Biochemist: A helix-borne tryptophan is the most distinctive residue of the site on our target, an Imm61 family immunity protein from Mycolicibacterium.

The target reads: MVNAAPILSRTCAGWANTAGFTVDTYDDVTTLRPTTRGGATSWYQIRDRGRGRVELTEIDADGSECSELFAAGMDVLERYIIGMFVL

The starting 90-residue minibinder reads: SEEEEKIEKLAKKVIEKLKKLIKKKKKDISPEEVRKILKKPMKEFKVEVKNENIHIKVFISVAKFLLDYYKAKGNPIWVSKLEQFLKAVA

The two are predicted to dock like this:
């Protein structure tokens, strides 16, 4: 059985929205998709990898996937997302 | 500790790259340029099992440098943004 999709806190989702991303949860993944055509072309996926770990992957415009962060919990992952989008 | 030394080295590396970019550019550094400078060093340092403090401490150090820079430049939009970030991750 796959783990449930990790849910972003309201605060983190708000930062993602401000950075130009929509946040959608479907099946076992939470996806951050860019909202502008000419801006960011990458999107991100967040999955629960069990044992309290979560993974953020980046998908480039050509479909290449790369693990961006493998974190010990959603608190750590959300702080990474906030830093990535604000800075 | 060994992790703290690695964090300090990574933060210094990123900040030195930012300083070089600032010297070359006549305009303010964009958020995309900051992310590009951060992305490769962060990916090279990541570990599978635990990464709880390395990236946020690096981001905090970089944010403090940028806050000082934009305060000196008089950019209130960036100052507000960076102050909000530092508050959010405290």
């Amino acid at each position: 059985m796959v783990n449930a999709a990790p849910i972003l806190s309201r605060t983190c989702a708000g930062w993602a929205n401000t950075a130009g991303f929509t946040v959608d949860t479907y099946d076992d993944v939470t996806t951050l998709r860019p909202t502008t055509r000419g801006g960011a072309t990458s999107w991100y996926q967040i999955r629960d990898r069990g044992r309290g770990r979560v993974e953020l992957t980046e998908i480039d415009a050509d479909g290449s996937e790369c693990s961006e962060l493998f974190a010990a919990g959603m608190d750590v992952l959300e702080r990474y997302i906030i830093g990535m989008f604000v800075l | 500790s060994e992790e703290e030394e690695k964090i300090e080295k990574l933060a210094k590396k990123v900040i030195e790259k930012l300083k070089k970019l600032i010297k070359k550019k006549k305009k303010d550094i964009s958020p995309e340029e900051v992310r590009k400078i951060l992305k490769k060093p962060m990916k090279e340092f990541k570990v599978e099992v635990k990464n709880e403090n390395i990236h946020i401490k690096v981001f905090i150090s970089v944010a403090k440098f940028l806050l000082d820079y934009y305060k000196a430049k008089g950019n209130p939009i960036w100052v507000s943004k960076l102050e909000q970030f530092l508050k959010a991750v405290a």

Structural biologist: Every structure and binding effect here is computed, and none is measured.

Biochemist: The first candidate is K46W+N51V, in a binder loop and helix 3. The starting design has no reliable pose, so the old contacts are unknown. Does this weaken binding?

Structural biologist: Yes, predicted binding is weaker. The pose stays uncertain, so contacts cannot explain why.

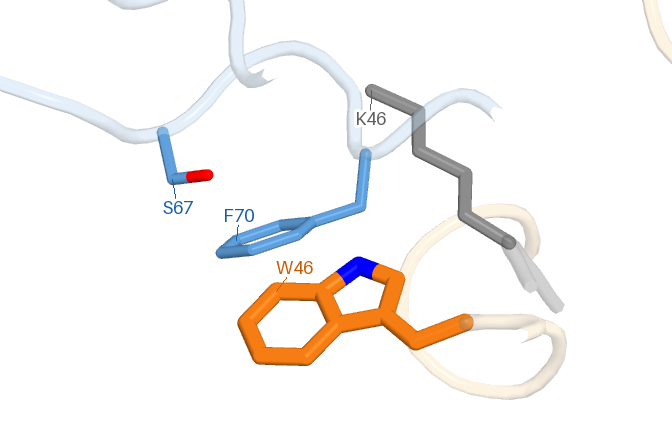
K46W is shown by target Ser67 and Phe70, with the old binder overlaid on the new pose, old side chain gray, new orange and target residues blue. The close-ups each come from a single predicted structure, whose polar contacts are dashed; the text goes by what most predictions agree on, which may be fewer bonds.

Biochemist: Would E48P, in that unplaced loop, be worth keeping?

Structural biologist: Not especially; modelled binding barely changes, and the pose remains unresolved.

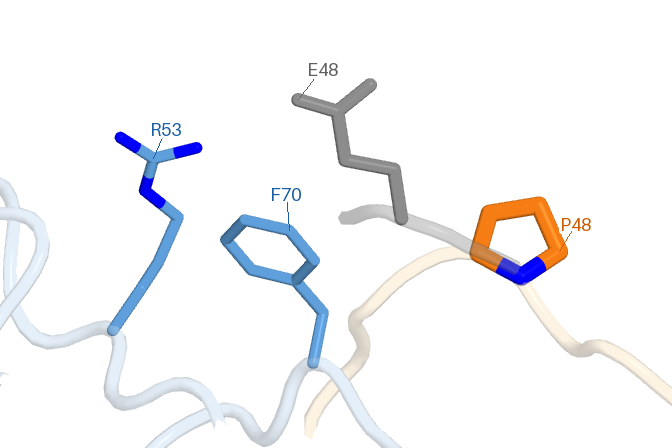
E48P appears with target Arg53 and Phe70.

Biochemist: True or false: P31V+E52L, in helices 2 and 3, again without known contacts, costs some binding.

Structural biologist: True, the prediction worsens, with no dependable pose to interpret.

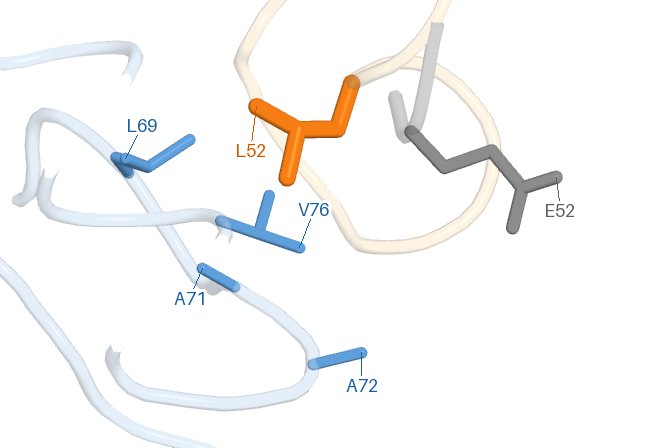
E52L appears with target Leu69, Ala71, Ala72 and Val76, the old binder overlaid on the new pose.

Biochemist: Is R35Y+K46M, in helix 2 and the loop, a gain or a loss?

Structural biologist: A predicted loss. Contacts are uncertain before and after, and the starting design stays.

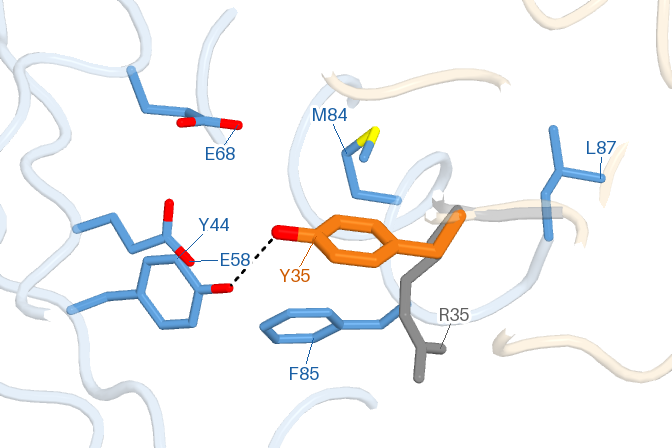
R35Y appears with target Tyr44, Glu58, Glu68, Met84, Phe85 and Leu87.

Biochemist: W78R replaces a helix 4 tryptophan whose partners are unknown. Does it improve binding?

Structural biologist: Yes, in the prediction, making this the best design so far. A credible pose emerges, with binder Arg78 hydrogen-bonding to the backbone of target Val86 and Leu87. Arginine probably suits the oxygens available where this target chain ends.

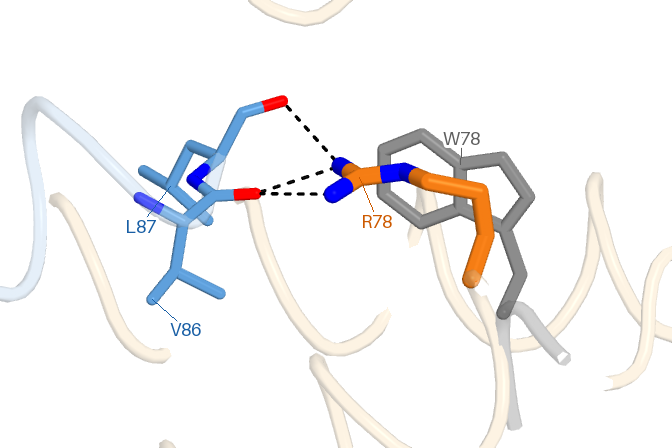
W78R appears with target Val86 and Leu87.

Biochemist: Binder Glu32, in helix 2, grazes target Ala40 and Thr41. Does adding E32R weaken binding?

Structural biologist: No, computed binding is about unchanged. Arginine only brushes target Gly39, perhaps too lightly for charge to matter, and glutamate stays.

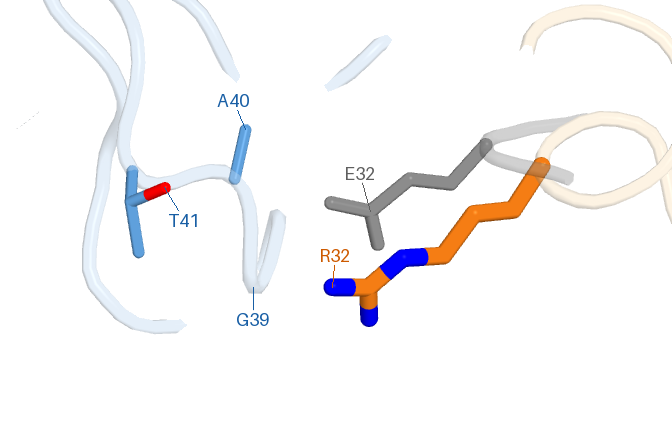
E32R appears with target Gly39, Ala40 and Thr41.

Biochemist: Binder Pro31 skims target Phe85 and Leu87, while Asn53 in helix 3 hydrogen-bonds to target Arg79. Would P31K+N53M be worth keeping?

Structural biologist: Not especially; predicted binding hardly moves. The lysine bonds to target Phe85's backbone and rests against Leu87, and binder Glu52 gains contacts with target Ala71 and Ala72. The methionine loses the Arg79 bond, so gains and losses may cancel.

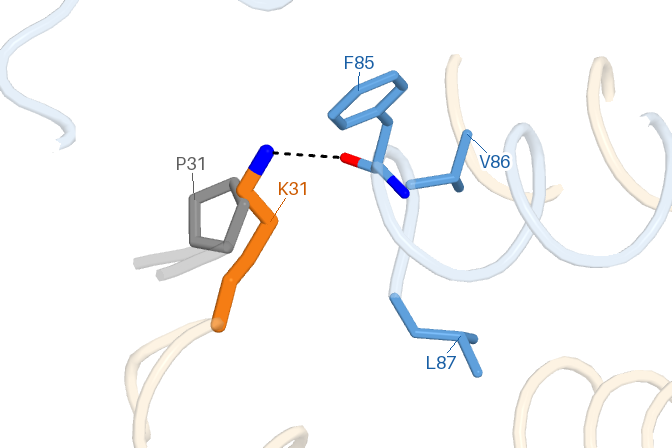
P31K appears with target Phe85, Val86 and Leu87.

Biochemist: Binder Ala88, in helix 4, has no lasting target contact. True or false: A88I costs binding.

Structural biologist: False; it gains predicted binding and is kept. Isoleucine reaches target Trp15 and Ile82, probably covering nonpolar surface that alanine cannot. Binder His55 also settles against target Leu69.

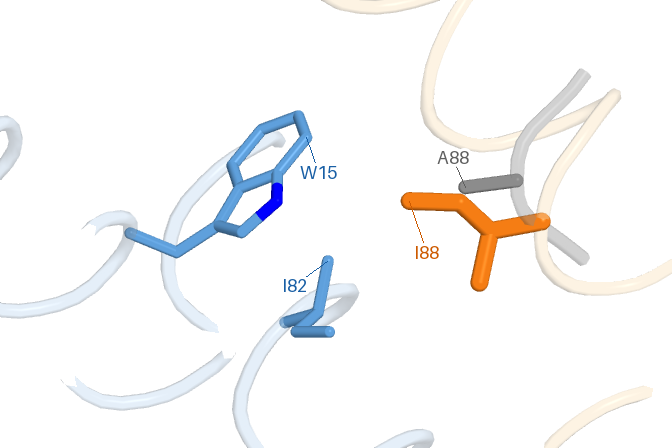
A88I appears with target Trp15 and Ile82.

Biochemist: Binder Glu32 now grazes only target Ala40. Is E32L a gain or a loss?

Structural biologist: Neither, as modelled, so it is dropped. Leucine merely brushes target Gly39 and Ala40, apparently finding as little to grip as arginine does.

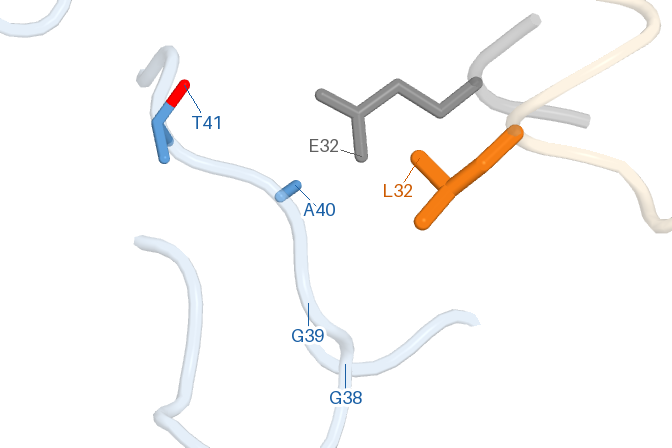
E32L appears with target Gly38, Gly39, Ala40 and Thr41.

Biochemist: In binder helix 3, Val49 lacks a steady partner and Glu52 leans on target Val76. Does V49P+E52A bind better than the best design so far?

Structural biologist: Yes, it is predicted to, and both carry forward. The proline meets target Arg53, Phe70 and Ala71, the alanine meets Leu69 and Ala71, and binder Leu82 gains target Val86. Compact side chains may let the helix approach the target strand, though neither replacement can take sole credit.

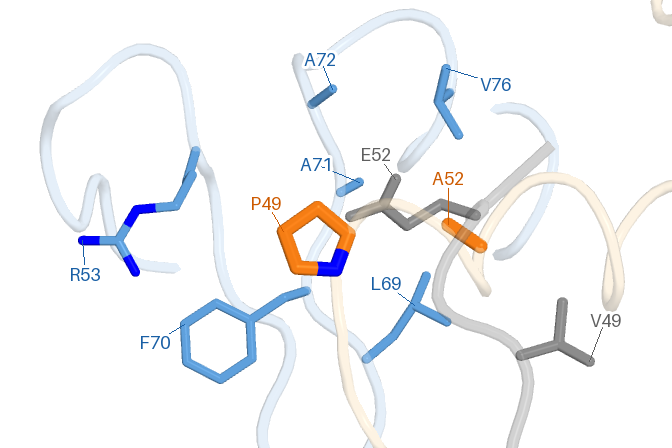
V49P+E52A appears with target Arg53, Leu69, Phe70, Ala71, Ala72 and Val76.

Biochemist: Binder Arg35 lies against target Met84 and hydrogen-bonds to its backbone, while binder Gln84, in helix 4, touches target Trp15. Does R35N+Q84H improve binding?

Structural biologist: No, computed binding worsens. The backbone bond and Trp15 contact survive, but packing against Met84 disappears, as does binder Leu82's against target Val86. That looser fit may be responsible.

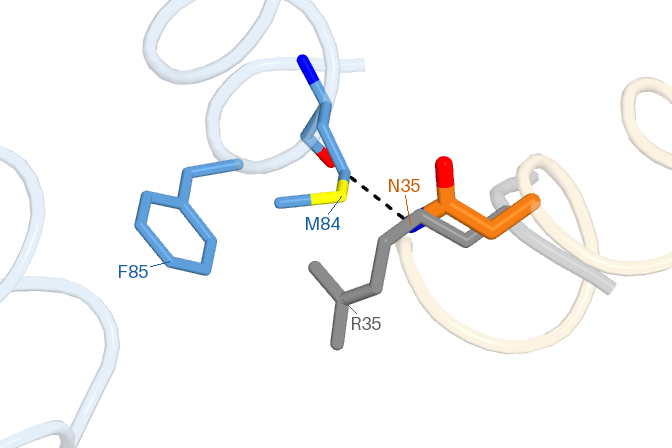
R35N appears with target Met84 and Phe85.

Biochemist: Binder Phe59, in helix 3, sits against target Tyr80, Gly83 and Leu87. Does F59Q weaken binding?

Structural biologist: No, predicted binding strengthens, and it is kept. Glutamine retains those contacts and adds a hydrogen bond to Tyr80's backbone, the likely benefit. Elsewhere, binder Glu32 settles onto target Ala40, while binder Ile56 leaves target Arg79.

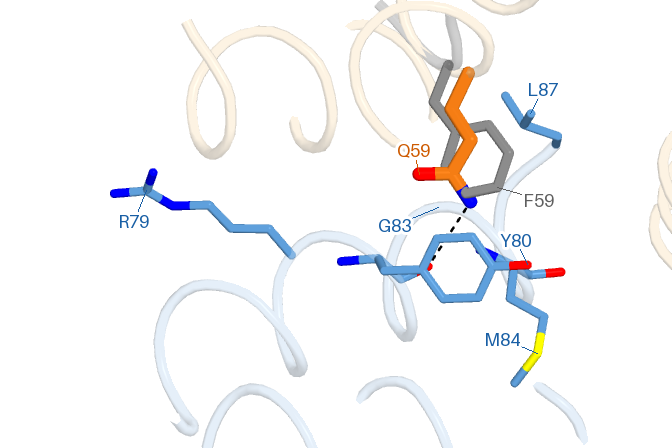
F59Q appears with target Arg79, Tyr80, Gly83, Met84 and Leu87.

Biochemist: Binder Leu38, in helix 2, only just reaches target Leu87. Would L38D be worth keeping?

Structural biologist: No, modelled binding declines. Aspartate finds no steady partner, and binder Lys39 loses its salt bridge to target Asp60, although binder Pro49 regains target Ala71. A charge beside nonpolar Leu87 is plausibly costly.

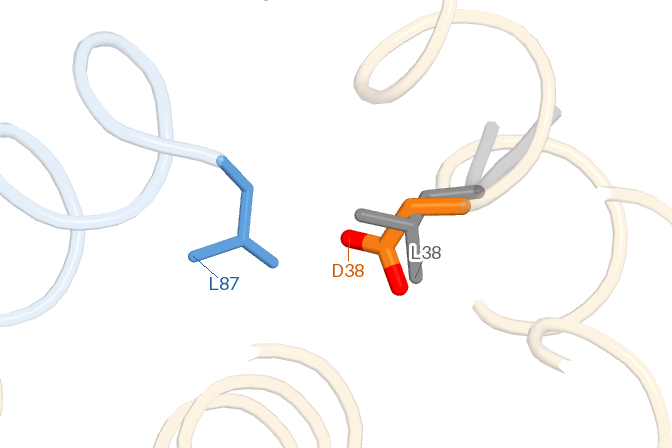
L38D appears with target Leu87.

Biochemist: True or false: Q59I, replacing the glutamine bonded to target Tyr80, costs binding.

Structural biologist: True, according to the prediction. Isoleucine touches the same residues but cannot make that hydrogen bond. Phenylalanine also trails glutamine, which supports the idea that the bond matters.

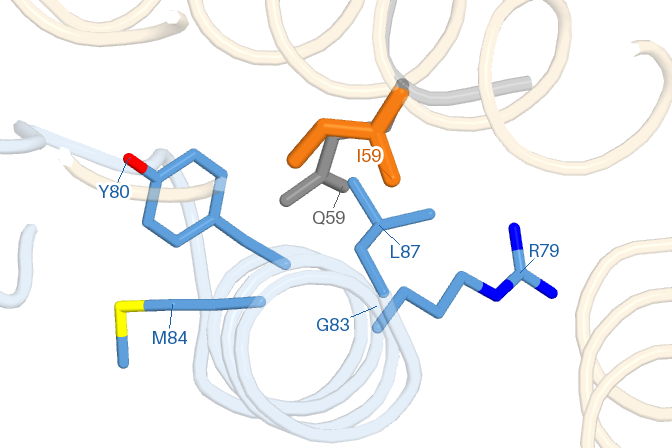
Q59I appears with target Arg79, Tyr80, Gly83, Met84 and Leu87.

Biochemist: Binder Leu82, in helix 4, presses against target Val86. Is L82V a gain or a loss?

Structural biologist: A computed loss. Valine seems too short, scarcely reaching Val86. Binder Val62 and Glu32 also lose their packing, and binder Arg35 trades its bond to target Met84 for Tyr44 and Glu58, suggesting a wider shift.

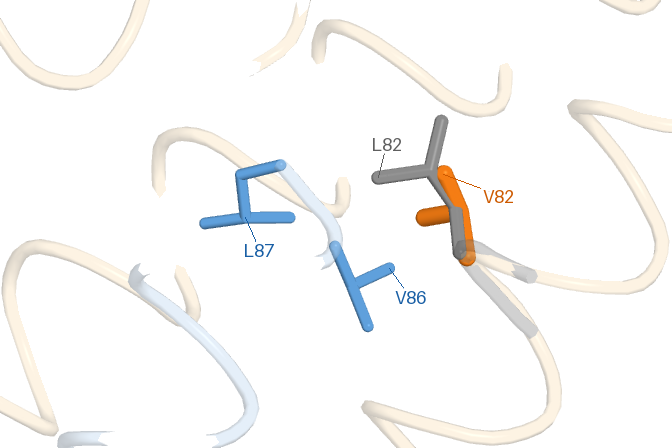
L82V appears with target Val86 and Leu87.

Biochemist: Binder Val34, in helix 2, contacts target Leu87, and binder Ile56, in helix 3, contacts target Val76 and Tyr80. Does V34T+I56L improve binding?

Structural biologist: Yes, the prediction improves, and both are kept. Threonine, similar in shape to valine, preserves the packing and adds a hydrogen bond to Leu87's backbone, while the new leucine lies against target Arg79 instead. Either change could explain the gain.

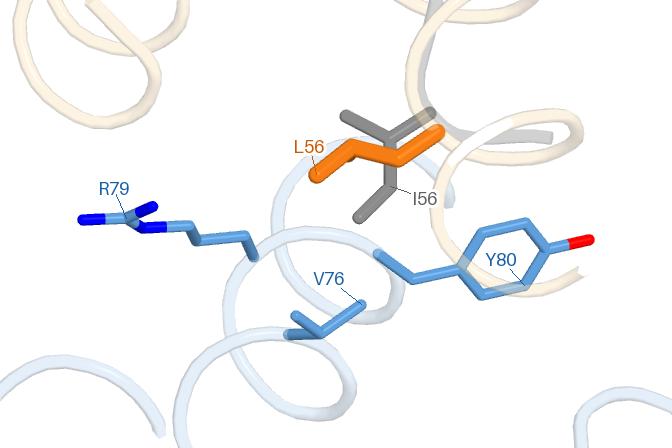
I56L appears with target Val76, Arg79 and Tyr80.

Biochemist: Which design is best overall?

Structural biologist: That one, carrying V34T+V49P+E52A+I56L+F59Q+W78R+A88I. It is predicted to bind far better than the starting design, with a confidently modelled interface.

Its sequence is: SEEEEKIEKLAKKVIEKLKKLIKKKKKDISPEETRKILKKPMKEFKVEPKNANIHLKVQISVAKFLLDYYKAKGNPIRVSKLEQFLKIVA

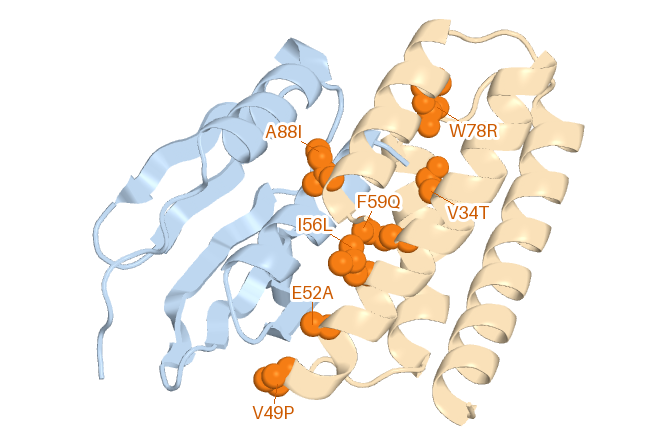
The final complex shows the target in pale blue and the binder in pale orange, with side chains that differ from the start as orange spheres.

Biochemist: So what does this target want from a binder?

Structural biologist: The predictions favor hydrogen-bond donors aimed at the backbone of the target's last helix and chain end, surrounded by nonpolar packing. On the binder, Gln59 and Arg78 are the best-supported donors, joined by Thr34 and Arg35. The target sequence may be only one domain, so its end could look different in the whole protein.

For packing, they favor hydrophobic side chains long enough to reach: binder Ile88 against target Trp15 and Ile82, and binder Leu82 against target Val86. Along the target strand from Leu69 to Ala71, they favor the binder's compact Pro49 and Ala52 as a pair.

They disfavor aspartate at binder position 38, phenylalanine or isoleucine at 59, shortening Leu82 to valine, and R35N+Q84H together. At binder position 32, neither arginine nor leucine offers a predicted advantage.